The target is a putative phosphopantothenoylcysteine decarboxylase from Dictyostelia: MTITINNYNNDKKNLILGLTGSVATIKAKLLVEQLIQHFNLIVIPTETSLKFLSDQDFEFISSKCKIYKDKDEWENVDLLKRSALHIDLRNWANSILISPCSANTLGKISNGLCDNLLTSLIRAWDYKNKSMILAPAMNTMMWENPFTFKHIETLKSISPNVFIIDPIEKKLFCGDIGMGAMEQVPKIVDFTINNLK

The starting design is an 83-residue minibinder: GKSASFQESLNAFDELGPDEKDTLEENEQQMRLLLRLLIGMTPEQRAEVFKRFPKLRQYIYDFAKKHPEAFAKIAENVLKEAQ

A model of the two together, with the target as the first chain:
Amino acid sequence: MTITINNYNNDKKNLILGLTGSVATIKAKLLVEQLIQHFNLIVIPTETSLKFLSDQDFEFISSKCKIYKDKDEWENVDLLKRSALHIDLRNWANSILISPCSANTLGKISNGLCDNLLTSLIRAWDYKNKSMILAPAMNTMMWENPFTFKHIETLKSISPNVFIIDPIEKKLFCGDIGMGAMEQVPKIVDFTINNLK
Amino acid sequence: GKSASFQESLNAFDELGPDEKDTLEENEQQMRLLLRLLIGMTPEQRAEVFKRFPKLRQYIYDFAKKHPEAFAKIAENVLKEAQ
């Protein structure tokens, strides 16, 4: 299977944007709007991330870039010609940005679990030659959990090409200030531009 | 799916808040999610949410007062998606 996208630009790097199960996925339209100015872009939303996208935002993203969902690996299997979708995507991409990166996805990828398209792609990631950039986003109590720290340290130890964009504080509807919110979109985009390998 | 458990909806509210650093567009995106979650609840569930998240009701009221046309558009779109 050959990965193709509309309006491909040979002068741009190829980026995969992974969307995972955090409320910060409501910012996906803003991410795509800014990322397509700099990259050839493919979006891979996890099933849980889709719950946070309005129909309008999904339609916008779909109009701007190719979206691959979990079903595309299973329902589009060509029995006469085989290349796995997650391997084709891994070969196509120069870098991957996971934004938002949920606590669940951090746990999965730090332990090598690969139970969906995005984590299967990551399980085959070329850490030697390609950047992986993660923007964590989660509830404050999950951010403060010792496992979050362990998972981040594990990921940093895999390769100098793994980058973590630290979350920020946010005022919460419960009345407290809590750490764990995804970094601002322009800063994530700037970081990504400056840290592709 | 559209079917999220009430607990999954509560977990989303634990990540949301009235952040002064957010742009108007970001506040509109947050408002859209808030209304979508609330419209999927029973009246009893909504009452529990407003009790547990005391800043939420004022945030919604302030947004609707400041941006009545944006609020109406968001509410209309949320209702259409619920169909």

The site has two hydrophobic areas. Target Val23, Ile26 and Phe52 meet binder Leu33, while target Phe173, on a loop, is surrounded by binder residues including Leu16, Leu34, Phe53, Leu56 and Tyr59. Target Lys27, Lys51 and Lys170 border these areas. All structures and binding outcomes described here are computed predictions rather than measurements. Each candidate is compared with the parent sequence, the best design up to that point.

## Candidate 1: N77T

N77T leaves predicted binding essentially unchanged. Asn77, in binder helix 5, only grazes target Gln56, and threonine does the same, so there seems little to gain or lose. The starting design remains the parent sequence.

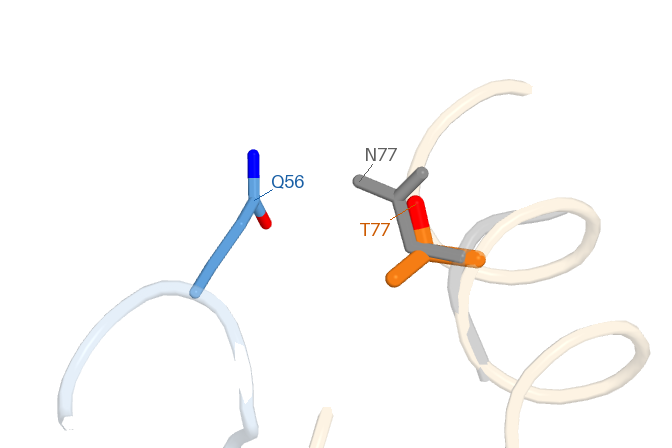
N77T is shown beside target Gln56, with the old side chain gray, the new one orange and the target blue. Only one of the repeated predictions is pictured each time, with dashes for its possible hydrogen bonds; some don't hold up in repeat predictions, and the text doesn't count them.

## Candidate 2: L33R + K55Y

L33R + K55Y is strongly disfavored by the calculation and is dropped. In the parent sequence, Leu33 in helix 2 rests on target Val23, Ile26 and Phe52, and Lys55 in helix 4 lies against target Phe173 and Gly175. The candidate cannot be placed reliably on the target. Burying a charged arginine in a hydrophobic patch is a plausible cause, but the two mutations are not separated.

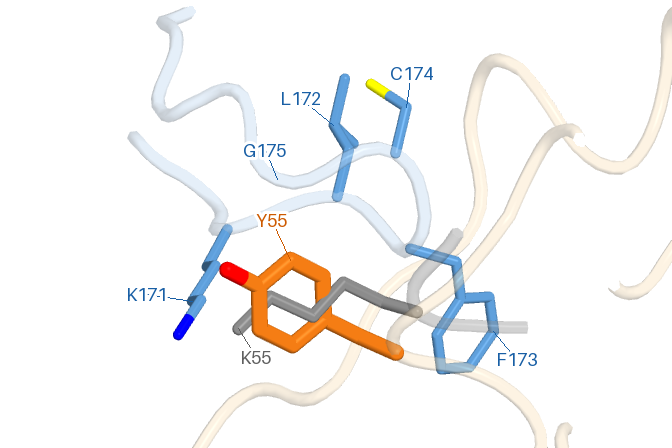
K55Y is shown with target Lys171, Leu172, Phe173, Cys174 and Gly175.

## Candidate 3: R36K

With R36K, predicted binding is about the same. Lysine preserves the hydrogen bond from this helix 2 position to the backbone of target Lys51, suggesting that either basic side chain can serve as donor. Binder Arg32 gains a hydrogen bond to the backbone of target Phe52, without evident benefit. The mutation is not kept.

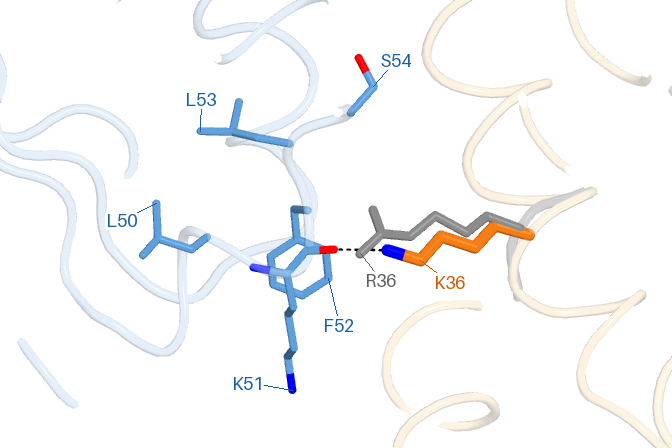
R36K is shown with the target segment from Leu50 to Ser54.

## Candidate 4: E26Y

E26Y is predicted to impair binding and is discarded. Glu26, in binder helix 2, forms a salt bridge with target Lys27 and contacts target Leu30. Tyrosine instead lies against target Ile26 and Lys27 and hydrogen-bonds to target Lys170, which loses its bond to binder Gln30. One hydrogen bond thus replaces another, probably leaving the lost charge pair uncompensated.

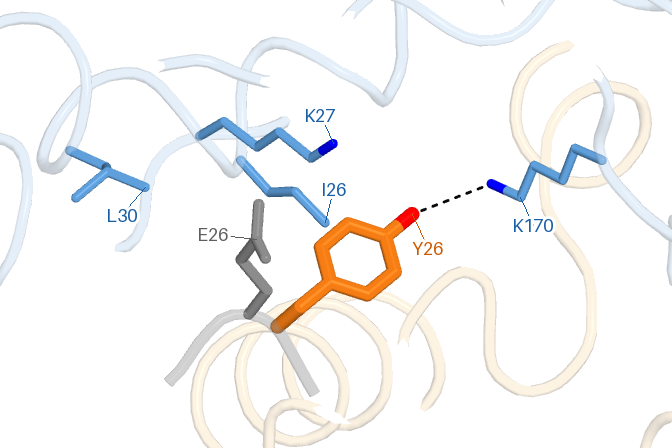
E26Y is shown with target Ile26, Lys27, Leu30 and Lys170.

## Candidate 5: Q29A

The calculation is indifferent to Q29A, and the parent sequence stands. Alanine still reaches target Ile26 from helix 2, so the glutamine amide appears dispensable. Elsewhere, binder Glu15 gains a hydrogen bond to the backbone of target Val23, while some packing is lost, including that of binder Gln30 against target Phe173.

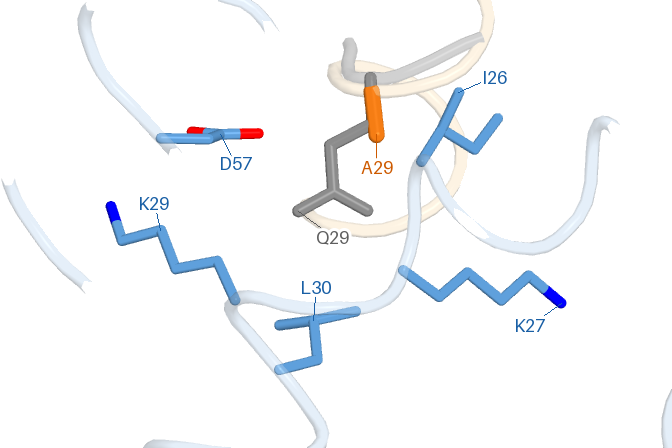
Q29A is shown with target Ile26, Lys27, Lys29, Leu30 and Asp57.

## Candidate 6: E25I

Predicted binding is sharply reduced by E25I, which is rejected. Glu25, in binder helix 2, contacts target Leu30 and sits near the like charge of target Glu33. Isoleucine might be expected to relieve that repulsion and suit the leucine, yet no dependable bound arrangement emerges. The contacts do not explain this loss.

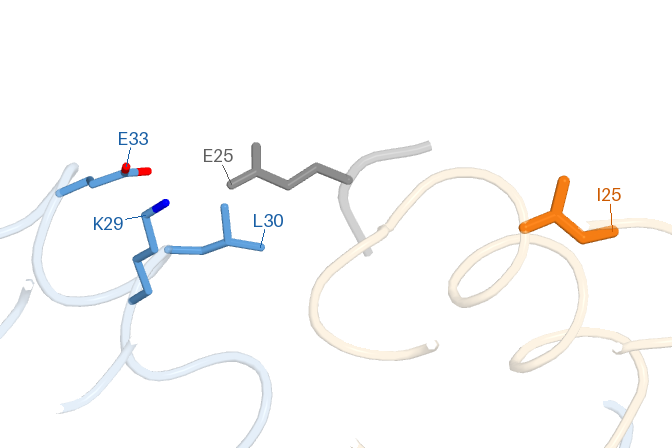
E25I is overlaid on the pose of the parent sequence, with target Lys29, Leu30 and Glu33.

## Candidate 7: A12L + F53W

A12L + F53W is neutral in the calculation and is not adopted. In binder helix 1, leucine fits against target Val23 and Phe52, which alanine scarcely reaches. Tryptophan keeps the contacts of binder loop residue Phe53 with target Phe173 and Cys174, and binder Glu15 trades its hydrogen bond to target Ser22 for one to the backbone of target Asn139. The added bulk appears tolerated, without net gain.

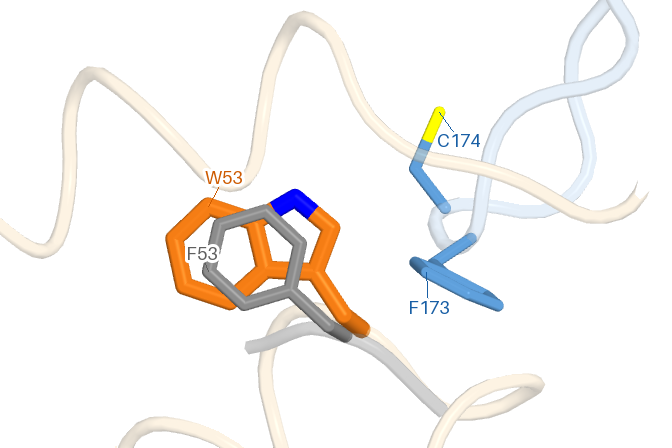
F53W is shown with target Phe173 and Cys174.

## Candidate 8: L33I

L33I is disfavored by the calculation, so leucine stays. Isoleucine retains contact with target Ile26 and Phe52 but loses target Val23. Its branch lies closer to the backbone, which probably makes it a poorer fit to the patch despite similar hydrophobicity. A new hydrogen bond from binder Arg32 to the backbone of target Phe52 does not make up the difference.

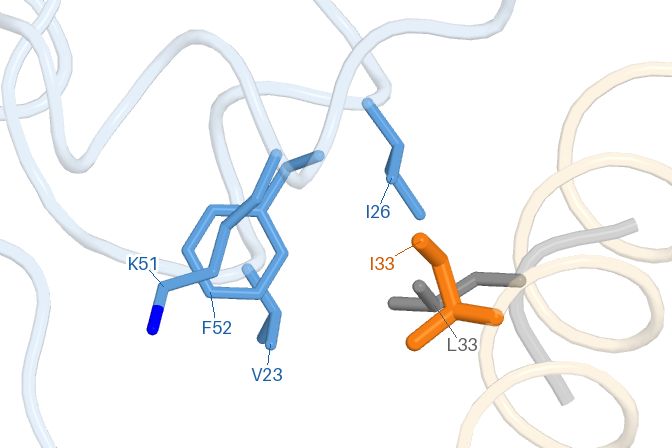
L33I is shown with target Val23, Ile26, Lys51 and Phe52.

## Candidate 9: G17I

G17I is predicted to impair binding severely and is dropped. Gly17 lies in a binder loop that skims the target from Lys170 to Phe173, and with isoleucine the model finds no reliable complex. Glycine may be needed for this close approach, or for a backbone conformation that other residues adopt poorly.

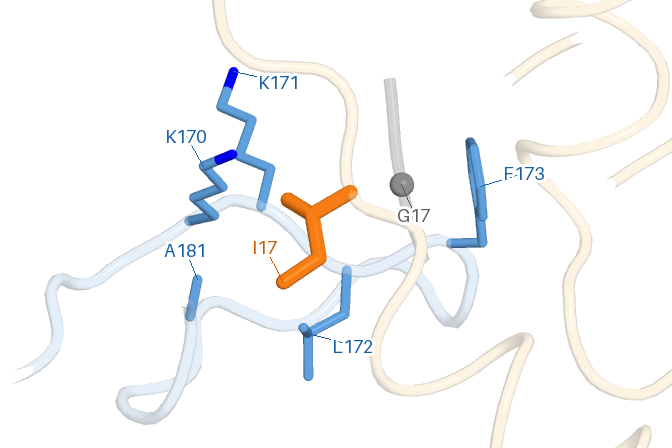
G17I is shown with target Lys170, Lys171, Leu172, Phe173 and Ala181.

## Candidate 10: G17Q

G17Q greatly reduces predicted binding and is not kept. Glutamine makes fuller contact than glycine with target Lys170, Lys171 and Leu172. However, binder Leu16 loses its backbone hydrogen bond with target Phe173, and binder Pro18 loses contact with target Leu172. The side chain appears to displace the loop, costing more than its own contacts provide.

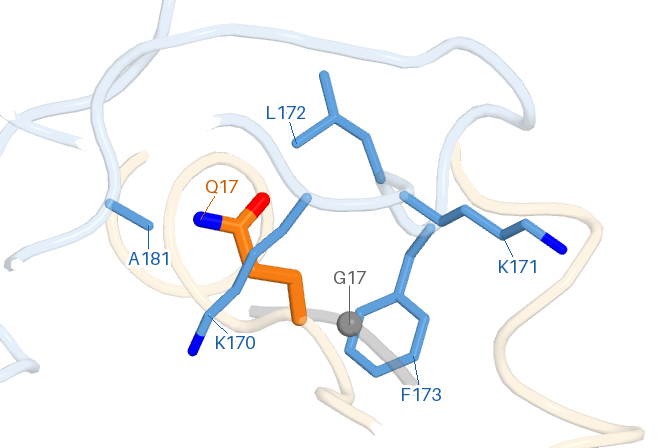
G17Q is shown with target Lys170, Lys171, Leu172, Phe173 and Ala181.

## Candidate 11: G17L + Q29F

The calculation strongly disfavors G17L + Q29F, and the parent sequence is retained. Binder Gly17 originally skirts the target's Phe173 loop and binder Gln29 touches target Ile26, but the new complex is too uncertain to assign contacts. The other Gly17 variants suggest that losing glycine is sufficient, leaving the effect of Q29F unknown.

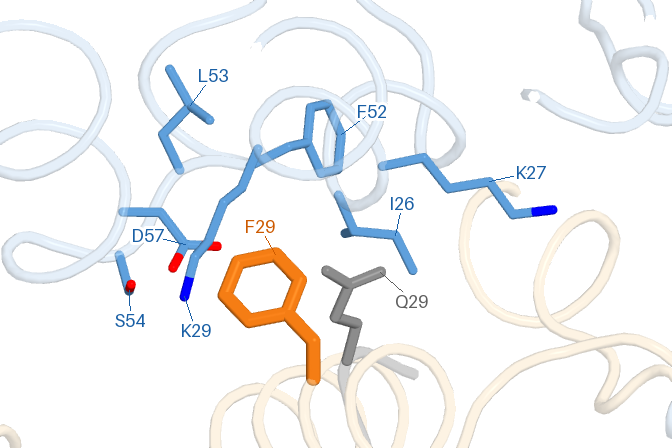
Q29F is shown with nearby target residues, including Ile26, Lys27, Phe52 and Asp57.

## Candidate 12: L56V

Predicted binding is effectively unchanged by L56V, which is not carried forward. The smaller valine still meets target Phe173 from helix 4, which may explain the tolerance. Binder Glu15 gains contacts with target Ser22 and Val23, while binder Pro18, Asp19 and Gln30 lose packing against target Leu172, Lys170 and Phe173, respectively.

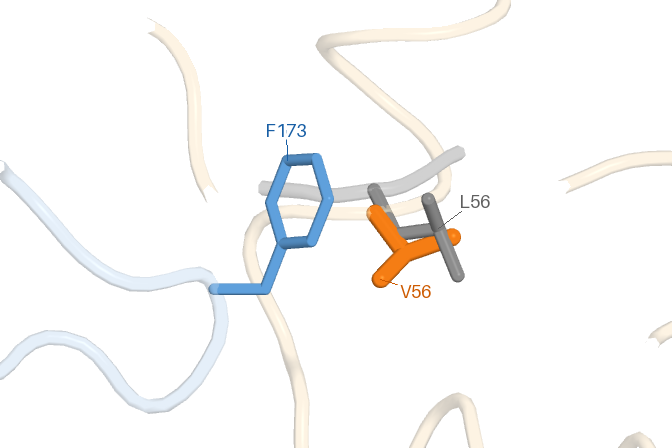
L56V is shown with target Phe173.

## Candidate 13: A4F

A4F is predicted to improve binding. Ala4, in the binder's N-terminal loop, has no consistent target contact, whereas phenylalanine lies against target Lys51 and Phe52. Salt bridges also appear between binder Lys2 and target Asp55 and between binder Glu8 and target Lys51. An aromatic ring suits both the lysine's aliphatic stem and the neighboring ring, and it probably anchors this end of the binder. This candidate becomes the parent sequence.

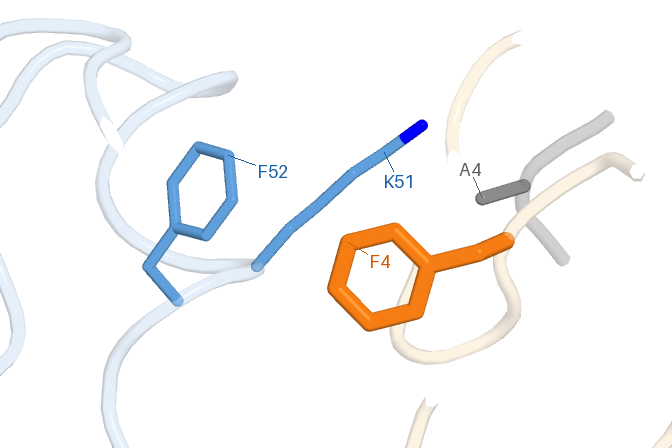
A4F is shown with target Lys51 and Phe52.

## Candidate 14: K55L

K55L is favored by the calculation and joins A4F in the parent sequence. Binder Lys55 contacts target Phe173 and shares a backbone hydrogen bond with it. Leucine preserves both interactions and also meets target Lys171 and Gly175. A nonpolar side chain may fit this surface more closely while removing a positive charge near the target lysine.

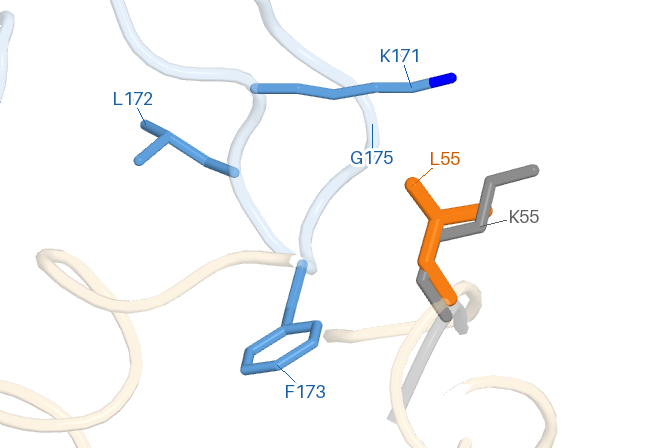
K55L is shown with target Lys171, Leu172, Phe173 and Gly175.

## Candidate 15: E8M + R32D

E8M + R32D makes no clear difference to predicted binding and is set aside. In binder helix 1, methionine replaces the salt bridge to target Lys51 with packing against the same residue, possibly an even exchange. In helix 2, binder Arg32 only brushes target Ser54, Gln56 and Asp57, and aspartate keeps just a marginal contact with that serine.

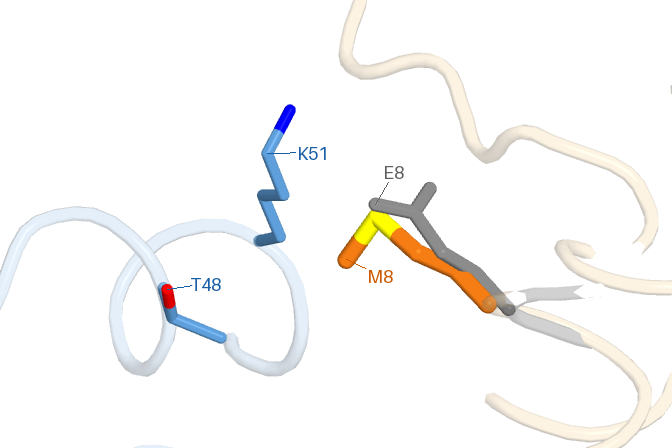
E8M is shown with target Thr48 and Lys51.

## Candidate 16: R32H + L34V

With R32H + L34V, predicted binding is improved, and both helix 2 mutations enter the parent sequence. Histidine settles against target Ser54, which arginine hardly reaches. Valine largely gives up the leucine's contact with target Phe173, and binder Arg36 loses a hydrogen bond to the backbone of target Phe52. The compact histidine ring may outweigh these losses, but neither mutation can be credited alone.

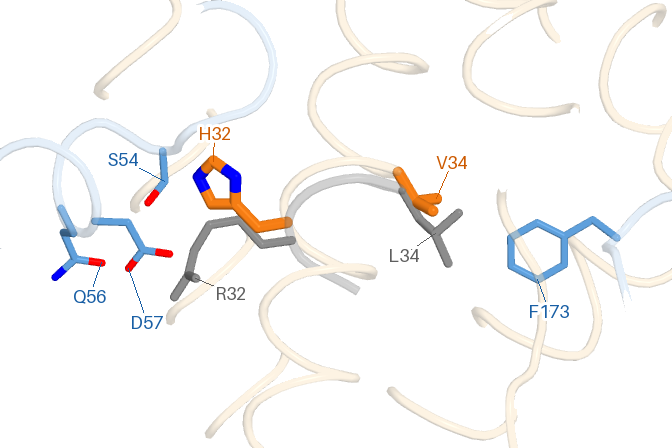
R32H + L34V is shown with target Ser54, Gln56, Asp57 and Phe173.

## Candidate 17: F53M

F53M is neither favored nor disfavored by the calculation and is not adopted. Methionine maintains the binder loop's contacts with target Phe173 and Cys174, although binder Gln30 loses its contact with the former. Together with the earlier tryptophan variant, this suggests that several large hydrophobic residues can fill the position.

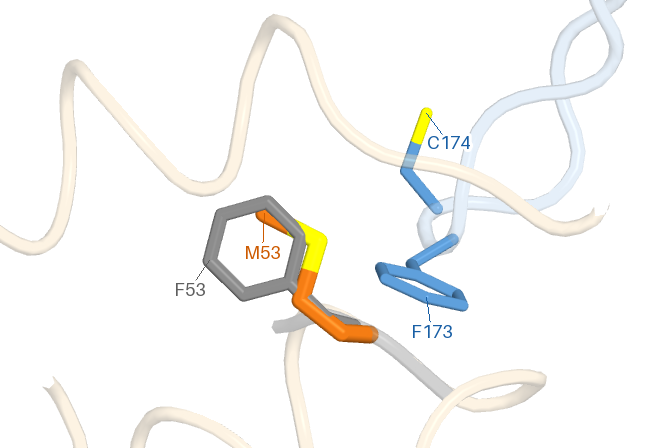
F53M is shown with target Phe173 and Cys174.

## Final design and target preferences

The best design carries A4F + R32H + L34V + K55L, and its predicted binding is greatly improved over the start, with a confidently modelled interface.

Final sequence: GKSFSFQESLNAFDELGPDEKDTLEENEQQMHLVLRLLIGMTPEQRAEVFKRFPLLRQYIYDFAKKHPEAFAKIAENVLKEAQ

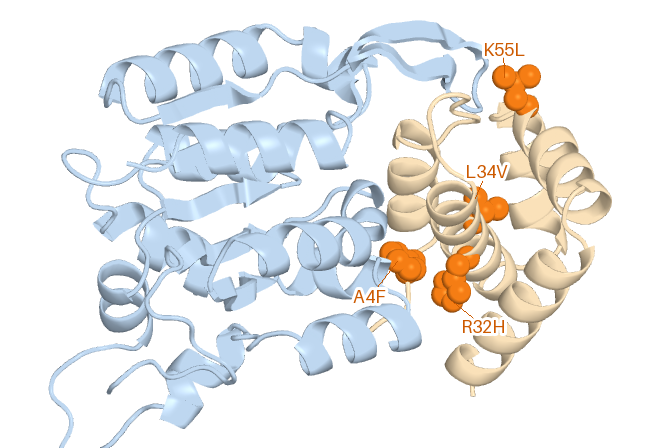
The final complex is shown with the target pale blue, the binder pale orange and the side chains that differ from the start as orange spheres.

The predictions favor a binder that covers both hydrophobic areas. Leucine is preferred to isoleucine at binder position 33, against target Val23, Ile26 and Phe52, and binder Phe4 extends this coverage to target Lys51. Around target Phe173, binder Leu16, Pro18, Phe53, Leu55, Leu56 and Tyr59 form a largely nonpolar enclosure. Leucine is favored over lysine at position 55, while positions 53 and 56 tolerate the other hydrophobic residues tried. Glycine is favored at binder position 17, probably because it lets neighboring Leu16 hydrogen-bond to the target backbone.

At the polar edge, the predictions favor keeping binder Glu26 paired with target Lys27 and retaining binder Glu25, which pairs with target Lys29 in the final model. Binder position 36 accepts arginine or lysine, and binder His32 and Val34 are supported only as a pair. The changes to avoid, by these calculations, are a bulky side chain at position 17, a large uncharged replacement for Glu25 or Glu26 and, less certainly, a charge at position 33.